Target, 2-amino-4-hydroxy-6-hydroxymethyldihydropteridine diphosphokinase from Chloroflexota: MIAYLSIGTNTNHRANIEAALNLLRQQVTVTAVSDIHEFADHRGGALVYWNLAVAIETDLTQEALKRDVLRQIERTLGRDRSSELVTIDLDIVMFDGKSTPDIELDHVAIPLAEIMPSS

Starting nanobody (VHH), numbered sequentially along the chain: QVKLEESGGGLVQAGGSLRLSCAASGRTDGLFAMGWFRQTPGKERELVAAINLRRGSTHYADSVKGRFTISRDNAKSTVYLQMNSLKPEDTAVYYCAALDVETVSLYWGPGTQVTVSS

Predicted complex (target, then binder):
């Protein structure tokens, strides 16, 4: 299965992204990584986001990938959902050729375009 | 399904300006983002600028912020790249790209050469 992930952080940007990628590579095969892009918080917050996209190969189901890999990485890096600080956010935006509505968000679509295969 | 055609490339002296155009034709109703990438020999294509066709929001590479402006004319299915204060480092083939939300496909134009002389 091929899946595409969106990764974002608004704090300790380089360190959190590098830690997340290292942890991800321990669990799944990473086949492509986009450049890192800076975005303002589209909800009007003061904290700047760094976003990237990642392509992976996995035998996991979409639900198991989310539960057993992505949520675990977020927990390991101290994601506190009650805080405005986002140490790391890892989302599945396409799985086995099927996308989620988030693919239309600029911070998802722009990094994703760097690593998608050409038509 | 979707065809992209760039125009406006050419030779310009450093400090000058060029305006690139990209017209999309065919089944364009699924396109939600368009943009420009550039490539120099021996390097990977890099993003220059992108625009969301529905919201109008824009995004730029750091190297071009403040000098380049992307814009759209949805009635003509066309996006533009205004390139000001050009530098020799901007010399590249510029490719128009379009992202279709339904097929999650990235379409490319054939490219247009921009050459900035010192």
């Amino acid at each position: 299965m091929i899946a595409y992930l969106s990764i974002g952080t608004n704090t300790n940007h380089r360190a959190n992204i590098e830690a997340a990628l290292n942890l991800l590579r321990q669990q799944v095969t990473v086949t492509a990584v986009s450049d890192i892009h800076e975005f303002a918080d589209h909800r009007g917050g003061a904290l700047v986001y760094w976003n990237l996209a990642v392509a992976i190969e996995t035998d996991l189901t979409q639900e198991a990938l989310k539960r057993d890999v992505l949520r675990q990485i977020e927990r390991t890096l101290g994601r506190d959902r009650s805080s405005e600080l986002v140490t790391i956010d890892l989302d599945i935006v396409m799985f086995d050729g099927k996308s989620t509505p988030d693919i239309e968000l600029d911070h998802v679509a722009i990094p994703l375009a760097e690593i998608m295969p050409s038509s | 399904q979707v065809k992209l055609e760039e125009s406006g490339g050419g030779l310009v002296q450093a400090g000058g300006s060029l305006r690139l155009s990209c017209a999309a034709s065919g089944r364009t109703d699924g396109l939600f983002a368009m943009g420009w990438f550039r490539q120099t020999p021996g390097k990977e294509r890099e993003l220059v600028a992108a625009i969301n066709l529905r919201r109008g929001s824009t995004h730029y590479a750091d190297s071009v912020k403040g000098r380049f402006t992307i814009s759209r004319d949805n009635a003509k299915s066309t996006v533009y790249l205004q390139m000001n204060s050009l530098k020799p480092e901007d010399t590249a083939v510029y490719y128009c790209a379009a992202l279709d939300v339904e097929t999650v496909s990235l379409y490319w134009g054939p490219g247009t050469q921009v050459t900035v002389s010192s």

All structures and binding outcomes here were computed, not measured.

## Mutant 1: L106F

L106F replaced a CDR3 leucine with a larger, aromatic side chain. The parent, at this point the starting design, had no reliable placement on the target, so the leucine's partners were unknown. With L106F present, the binder's predicted hold stayed about the same. The mutant could not be placed reliably either, and the change was not kept.

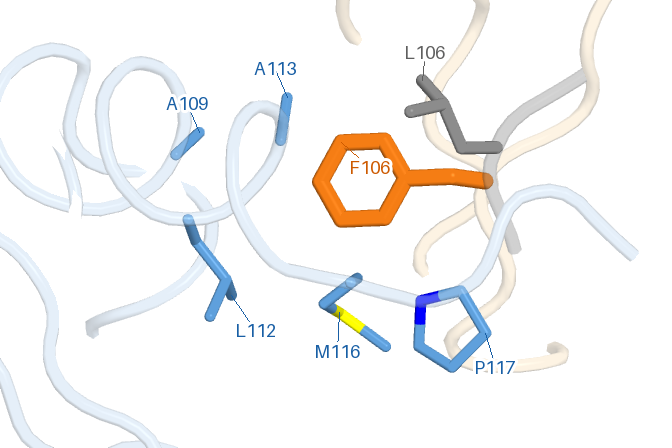
L106F near target L112, A113 and M116, with the old side chain in gray, the new one in orange and target residues in blue. Only one of the repeated predictions is pictured each time, with dashes for its possible hydrogen bonds; the text follows the consensus of the predictions, so the two can differ.

## Mutant 2: R55I

R55I exchanged a positively charged CDR2 residue, whose contacts were unknown, for a branched hydrophobic one. The mutant's predicted affinity, set against the parent's, came out behind. Its position on the target was also uncertain, so no contact explained the drop. R55 stayed.

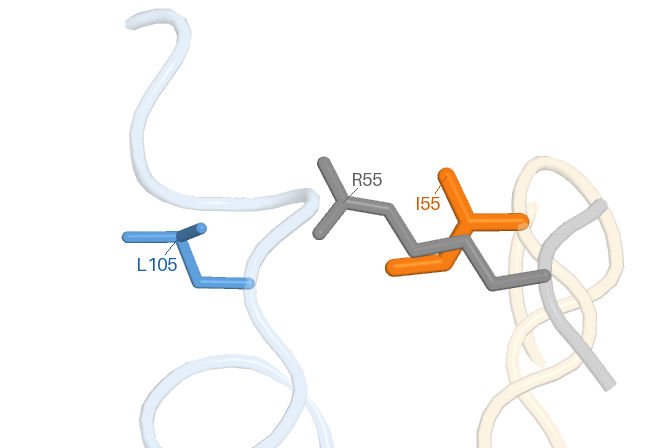
R55I shown with target L105.

## Mutant 3: S57A

S57A removed the hydroxyl from a CDR2 serine that had no assignable partner in the parent. Introducing it decreased the binder's computed affinity. The hydroxyl may have been useful, but the mutant gave no trustworthy complex in which to check, and it was set aside.

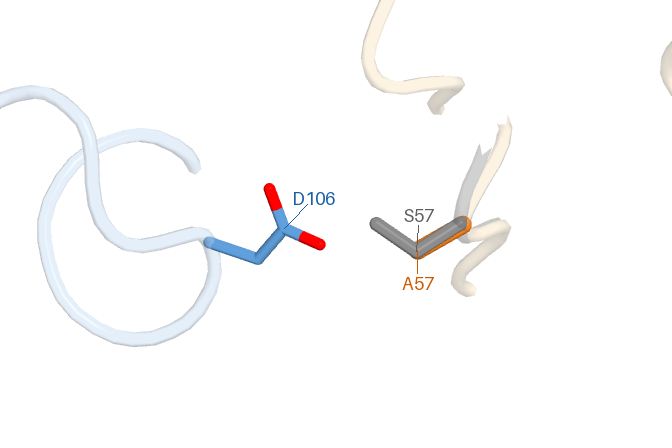
S57A shown with target D106.

## Mutant 4: S57Y

S57Y gave the same serine's place to a large ring with a hydroxyl at its tip. Once it was introduced, the nanobody became a weaker binder in the prediction. The binding geometry remained unresolved. Taken with S57A, this suggested that the position needed both small size and a hydroxyl, and serine was retained.

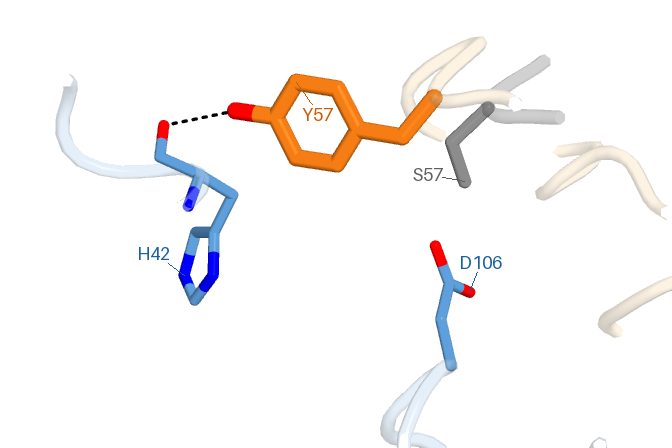
S57Y shown with target H42 and D106.

## Mutant 5: V104F

V104F enlarged a hydrophobic CDR3 residue, whose contacts in the parent could not be assigned. As a result of the change, a great deal of predicted affinity was gained.

The nanobody now took up a well-defined position, with its F104 lying against target Y4, M94, I103, L112 and M116. These residues from strands, helices and a loop together formed a largely hydrophobic patch. The ring probably filled space that valine was too short to reach, burying nonpolar surface and anchoring the binder. This mutant became the parent.

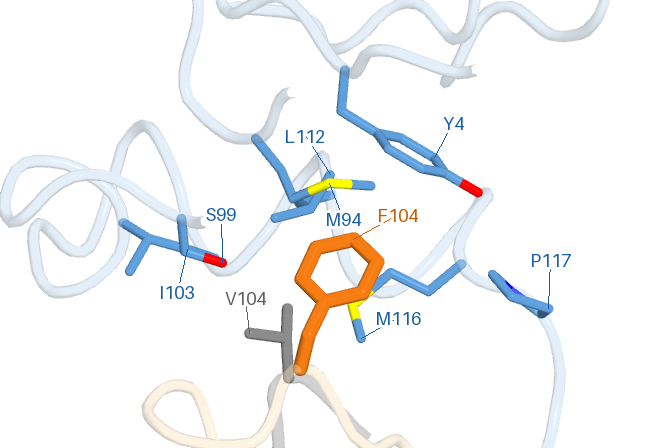
V104F shown with target Y4, M94, I103, L112 and M116.

## Mutant 6: L99F

L99F put a ring in place of a CDR3 leucine that rested against target A109 and M116. The computed verdict was strongly detrimental.

F99 kept both partners and added target I103, while contacts shifted elsewhere. Binder F104 reached target P117, binder S105 hydrogen-bonded to target S119, and binder L106 formed a backbone hydrogen bond with target P117. Binder E102 also moved clear of the like-charged target E104. However, L106 lost a backbone hydrogen bond to target S119, and binder W108 lost its packing against target S118. The extra bulk may have pushed the loop into a poorer arrangement, though the contacts alone did not explain so large a loss. L99 stayed.

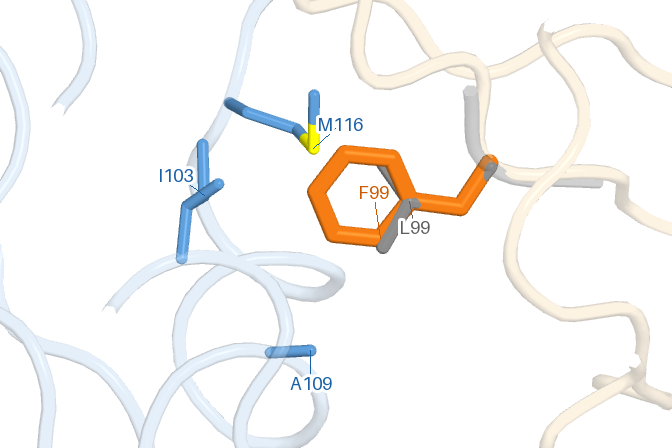
L99F shown with target I103, A109 and M116.

## Mutant 7: H59R

H59R altered a CDR2 histidine that hydrogen-bonded to target H37 and packed against target H37, F39 and I110. With arginine present, the binder's modelled hold loosened sharply. The mutant no longer had a dependable placement. A long, charged side chain was probably a poor substitute for a compact ring on this aromatic and aliphatic surface, and the change was dropped.

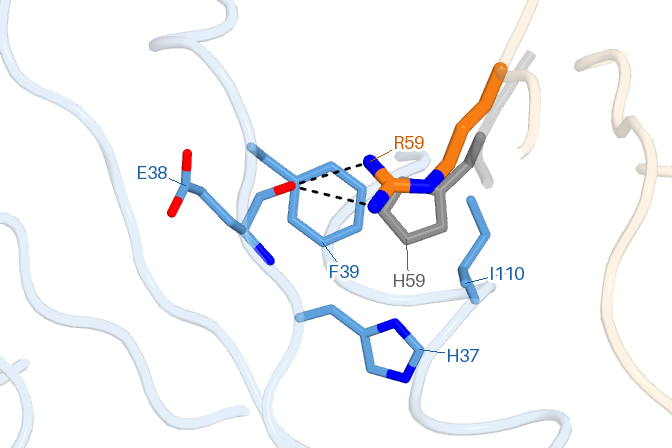
H59R shown with target H37, F39 and I110.

## Mutant 8: H59I

H59I set a purely hydrophobic side chain where the histidine had met target H37, F39 and I110. Against the parent, its predicted affinity came out far behind. Again no reliable complex emerged. Isoleucine offered neither a flat ring nor a hydrogen-bonding group, suggesting that hydrophobicity alone was not enough here. The parent kept H59.

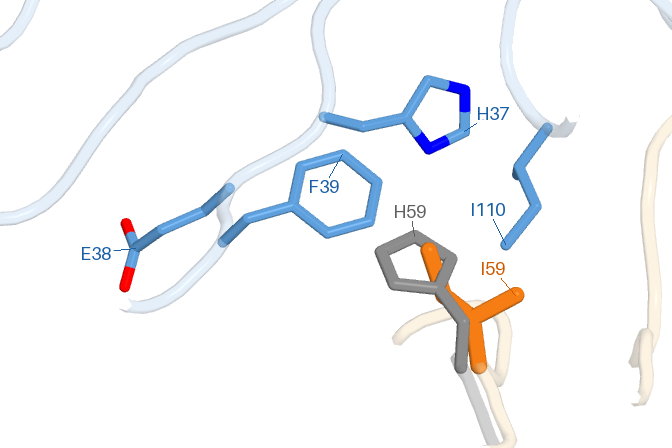
H59I shown with target H37, F39 and I110.

## Mutant 9: F32H

F32H swapped a CDR1 phenylalanine, which lay against target E104 and A109, for a smaller, polar ring. Introducing it increased the binder's predicted affinity.

H32 gave up the A109 contact but still packed against target E104, and now hydrogen-bonded to that residue's backbone. The close approach between the negative charges of binder E102 and target E104 also disappeared. Histidine likely helped by satisfying a backbone polar group while preserving ring packing, perhaps aided by the reduced repulsion. The parent became V104F+F32H.

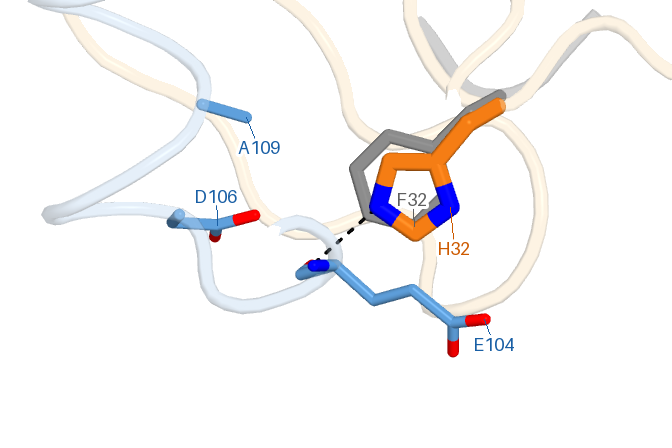
F32H shown with target E104, D106 and A109.

## Mutant 10: L99F

L99F was made again, now alongside H32, with the leucine still touching target A109 and M116. Once the change was in, the nanobody was predicted to be a weaker binder.

F99 again added target I103, this time with no contacts changing elsewhere. The loss was smaller than before, and the contacts did not account for it. Two losses on different parents suggested that leucine simply fitted this space better than a rigid ring, and it was retained.

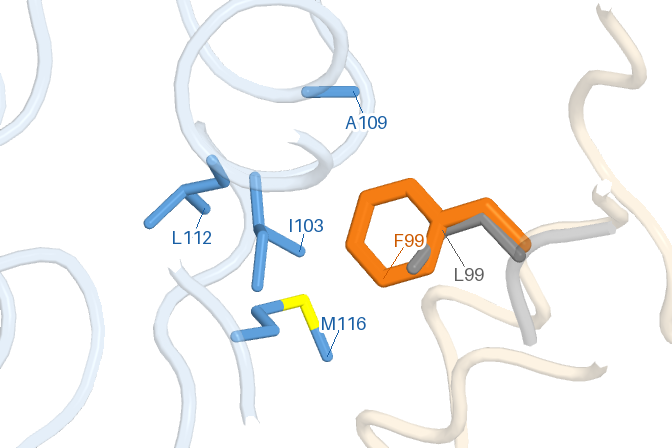
L99F shown with target I103, A109, L112 and M116.

## Mutant 11: S57V

S57V replaced the CDR2 serine, which in this parent hydrogen-bonded to target D106. As a result, much of the computed affinity was lost.

V57 only grazed D106, and binder E102 was again close to the like-charged target E104. Valine could not donate a hydrogen bond, so the aspartate probably lost a useful partner. That reading also fitted the earlier results, since alanine lacked the hydroxyl and tyrosine held it much farther out. The change was discarded.

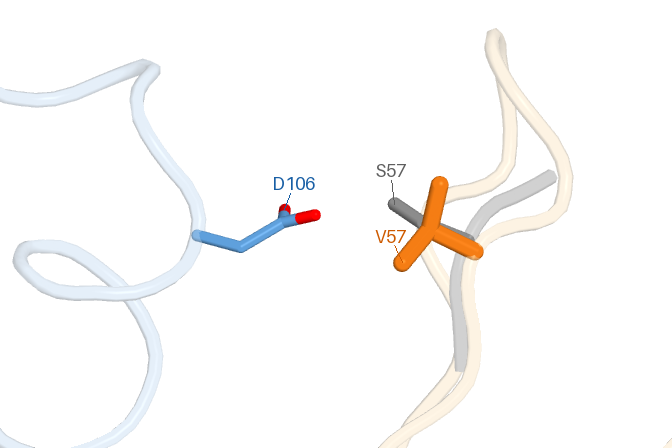
S57V shown with target D106.

## Mutant 12: L106H

L106H changed a CDR3 leucine whose side chain lay on target A113 and M116 and whose backbone hydrogen-bonded with target S119. The prediction judged it highly detrimental.

H106 preserved all these contacts and added a hydrogen bond to the backbone of target A113. One plausible reading was that the new bond did not repay the cost of taking a polar ring out of water and into a nonpolar spot. The hydrophobic L106F had been tolerated, although on a parent with no settled placement. L106 stayed.

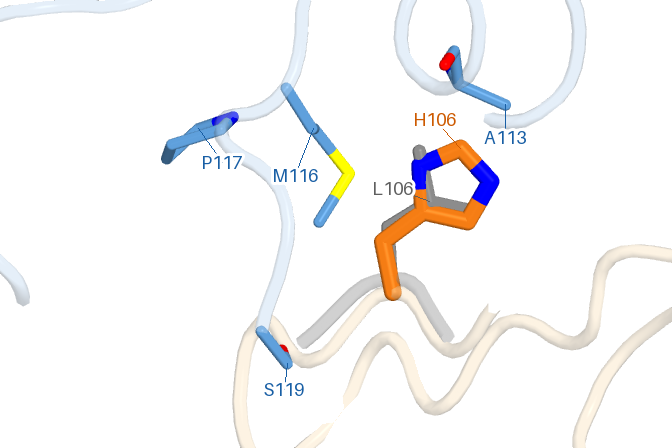
L106H shown with target A113, M116 and S119.

## Mutant 13: R54K

R54K shortened a CDR2 residue that formed a salt bridge with target E104, while keeping its positive charge. With lysine present, the binder's expected hold was about the same. K54 made no consistent contact with the target, which implied that the bridge contributed little, as is common for charge pairs exposed to water. The parent continued with R54.

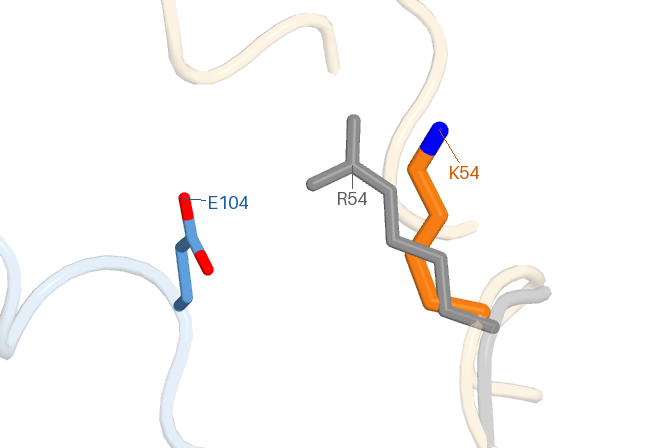
R54K shown with target E104.

## Mutant 14: H32E

H32E placed an acid where the CDR1 histidine packed against target E104 and hydrogen-bonded to its backbone. The mutant's modelled affinity fell far behind the parent's. It could not be positioned with confidence. Glutamate was probably repelled by target E104, and it supplied neither the ring nor the hydrogen-bond donor of histidine. It was not carried forward.

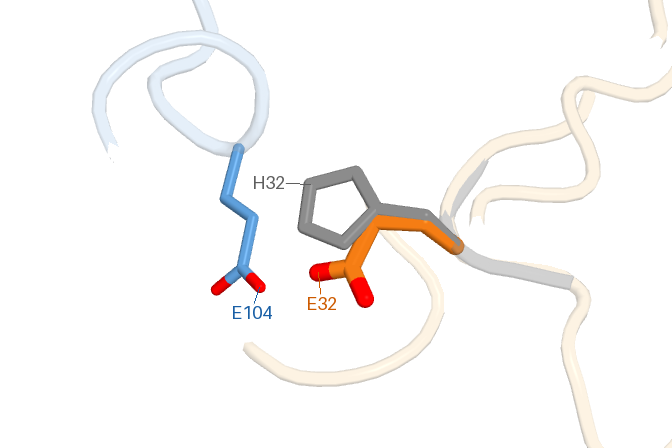
H32E laid onto the parent's pose, shown with target E104.

## Mutant 15: H59F

H59F substituted a nonpolar ring for the CDR2 histidine that bonded to target H37 and sat against H37, F39 and I110. Introducing it greatly decreased predicted affinity.

F59 packed against the same residues, but the hydrogen bond was gone, as was the contact between binder framework residue L47 and target H37. Together with the arginine and isoleucine mutants, this suggested that the site needed a compact ring and a hydrogen-bonding group in the same side chain. H59 remained.

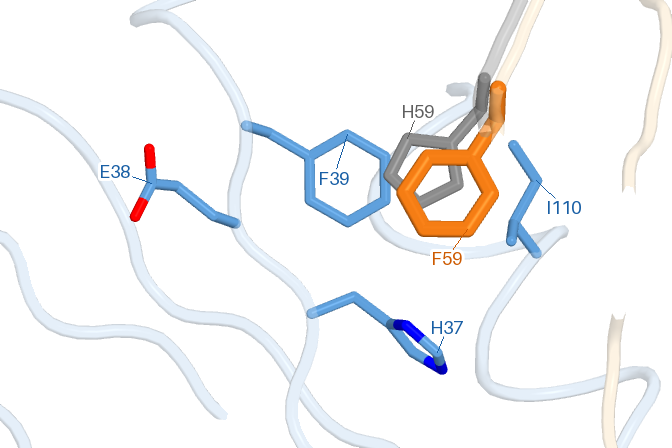
H59F shown with target H37, F39 and I110.

## Mutant 16: V101R

V101R put a long, positive side chain in place of a CDR3 valine touching target I103 and E104. Once it was introduced, the nanobody became a far weaker binder by prediction. No dependable complex was found. Any attraction to target E104 was presumably outweighed by crowding or by lost packing on target I103, part of the patch holding binder F104. Valine was kept.

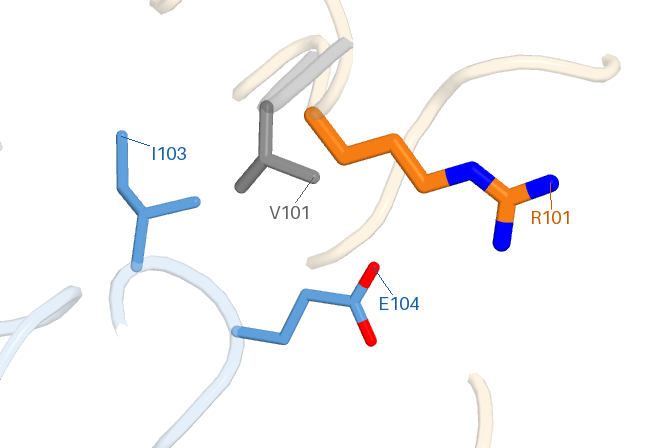
V101R laid onto the parent's pose, shown with target I103 and E104.

## Mutant 17: H32I

H32I exchanged the CDR1 histidine, with its packing and backbone hydrogen bond at target E104, for a branched aliphatic residue. As a result, predicted affinity was lost by a wide margin.

I32 touched target I103 and E104 without the hydrogen bond. Binder N52 picked up a bond to the E104 backbone and packed against target D106, but binder V101 lost its packing on target E104, and binder F104 lost its packing on target I103. The branched side chain may have disturbed the CDR3 contacts in a way the flat rings of histidine and phenylalanine had not. H32 stayed.

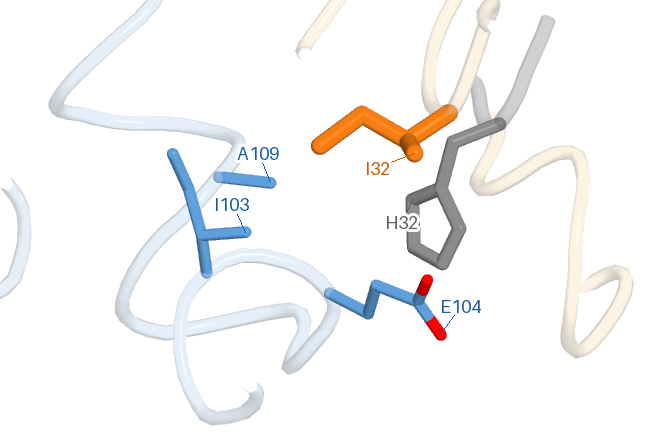
H32I shown with target I103, E104 and A109.

## Mutant 18: S57D

S57D put a carboxylate in place of the CDR2 hydroxyl that bonded to target D106. The computed verdict was severely detrimental. D57 sat close to D106, so a hydrogen bond had given way to a pair of like charges, and repulsion was the likely cause. Serine, which had outperformed every replacement tried, was retained.

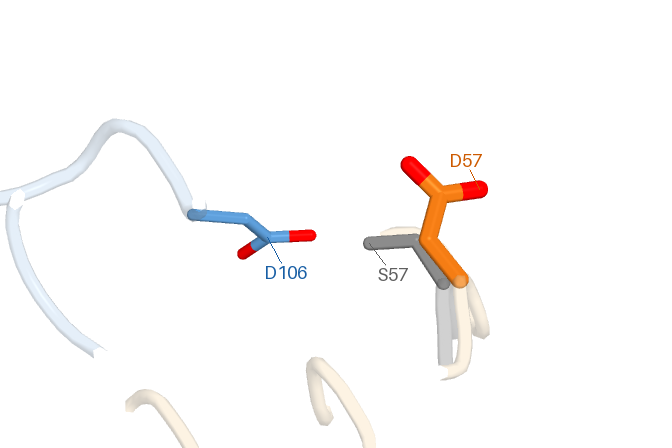
S57D shown with target D106.

## The best design

The best design was V104F+F32H. It had a confidently modelled interface and was predicted to bind far better than the starting nanobody.

Final sequence: QVKLEESGGGLVQAGGSLRLSCAASGRTDGLHAMGWFRQTPGKERELVAAINLRRGSTHYADSVKGRFTISRDNAKSTVYLQMNSLKPEDTAVYYCAALDVETFSLYWGPGTQVTVSS

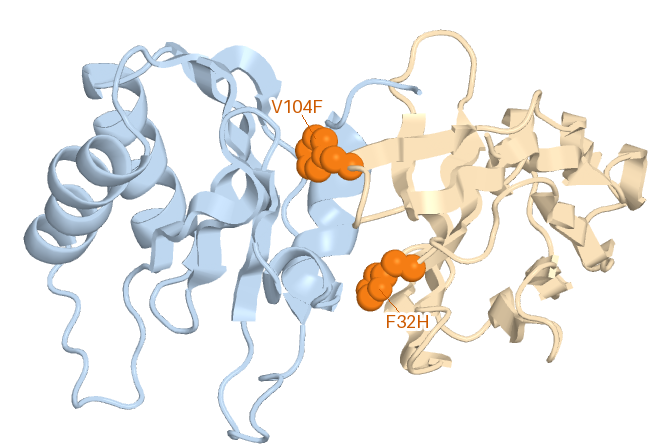
The whole final complex, with the target in pale blue, the binder in pale orange and the side chains that differ from the start as orange spheres.

## What this target wanted from a binder

The predictions favored, above all, a large hydrophobic ring at binder position 104, seated among target Y4, M94, I103, L112 and M116. Around it they favored keeping the aliphatic CDR3 residues L99, V101 and L106. They also favored compact hydrogen-bonding side chains at three binder positions: histidine at 32 for the backbone of target E104, serine at 57 for target D106, and histidine at 59 for target H37 and the neighboring F39 and I110. The salt bridge from binder R54 appeared dispensable, at least with lysine in its place.

In the binder, the predictions disfavored acids at 32 and 57, which faced the target's own acids, and nonpolar replacements at 32, 57 and 59. They also went against a ring at 99, arginine at 59 or 101, histidine at 106 and, on the starting design, isoleucine at 55. Added contacts were no guarantee of improvement, since L99F and L106H both made new ones and both lowered predicted affinity.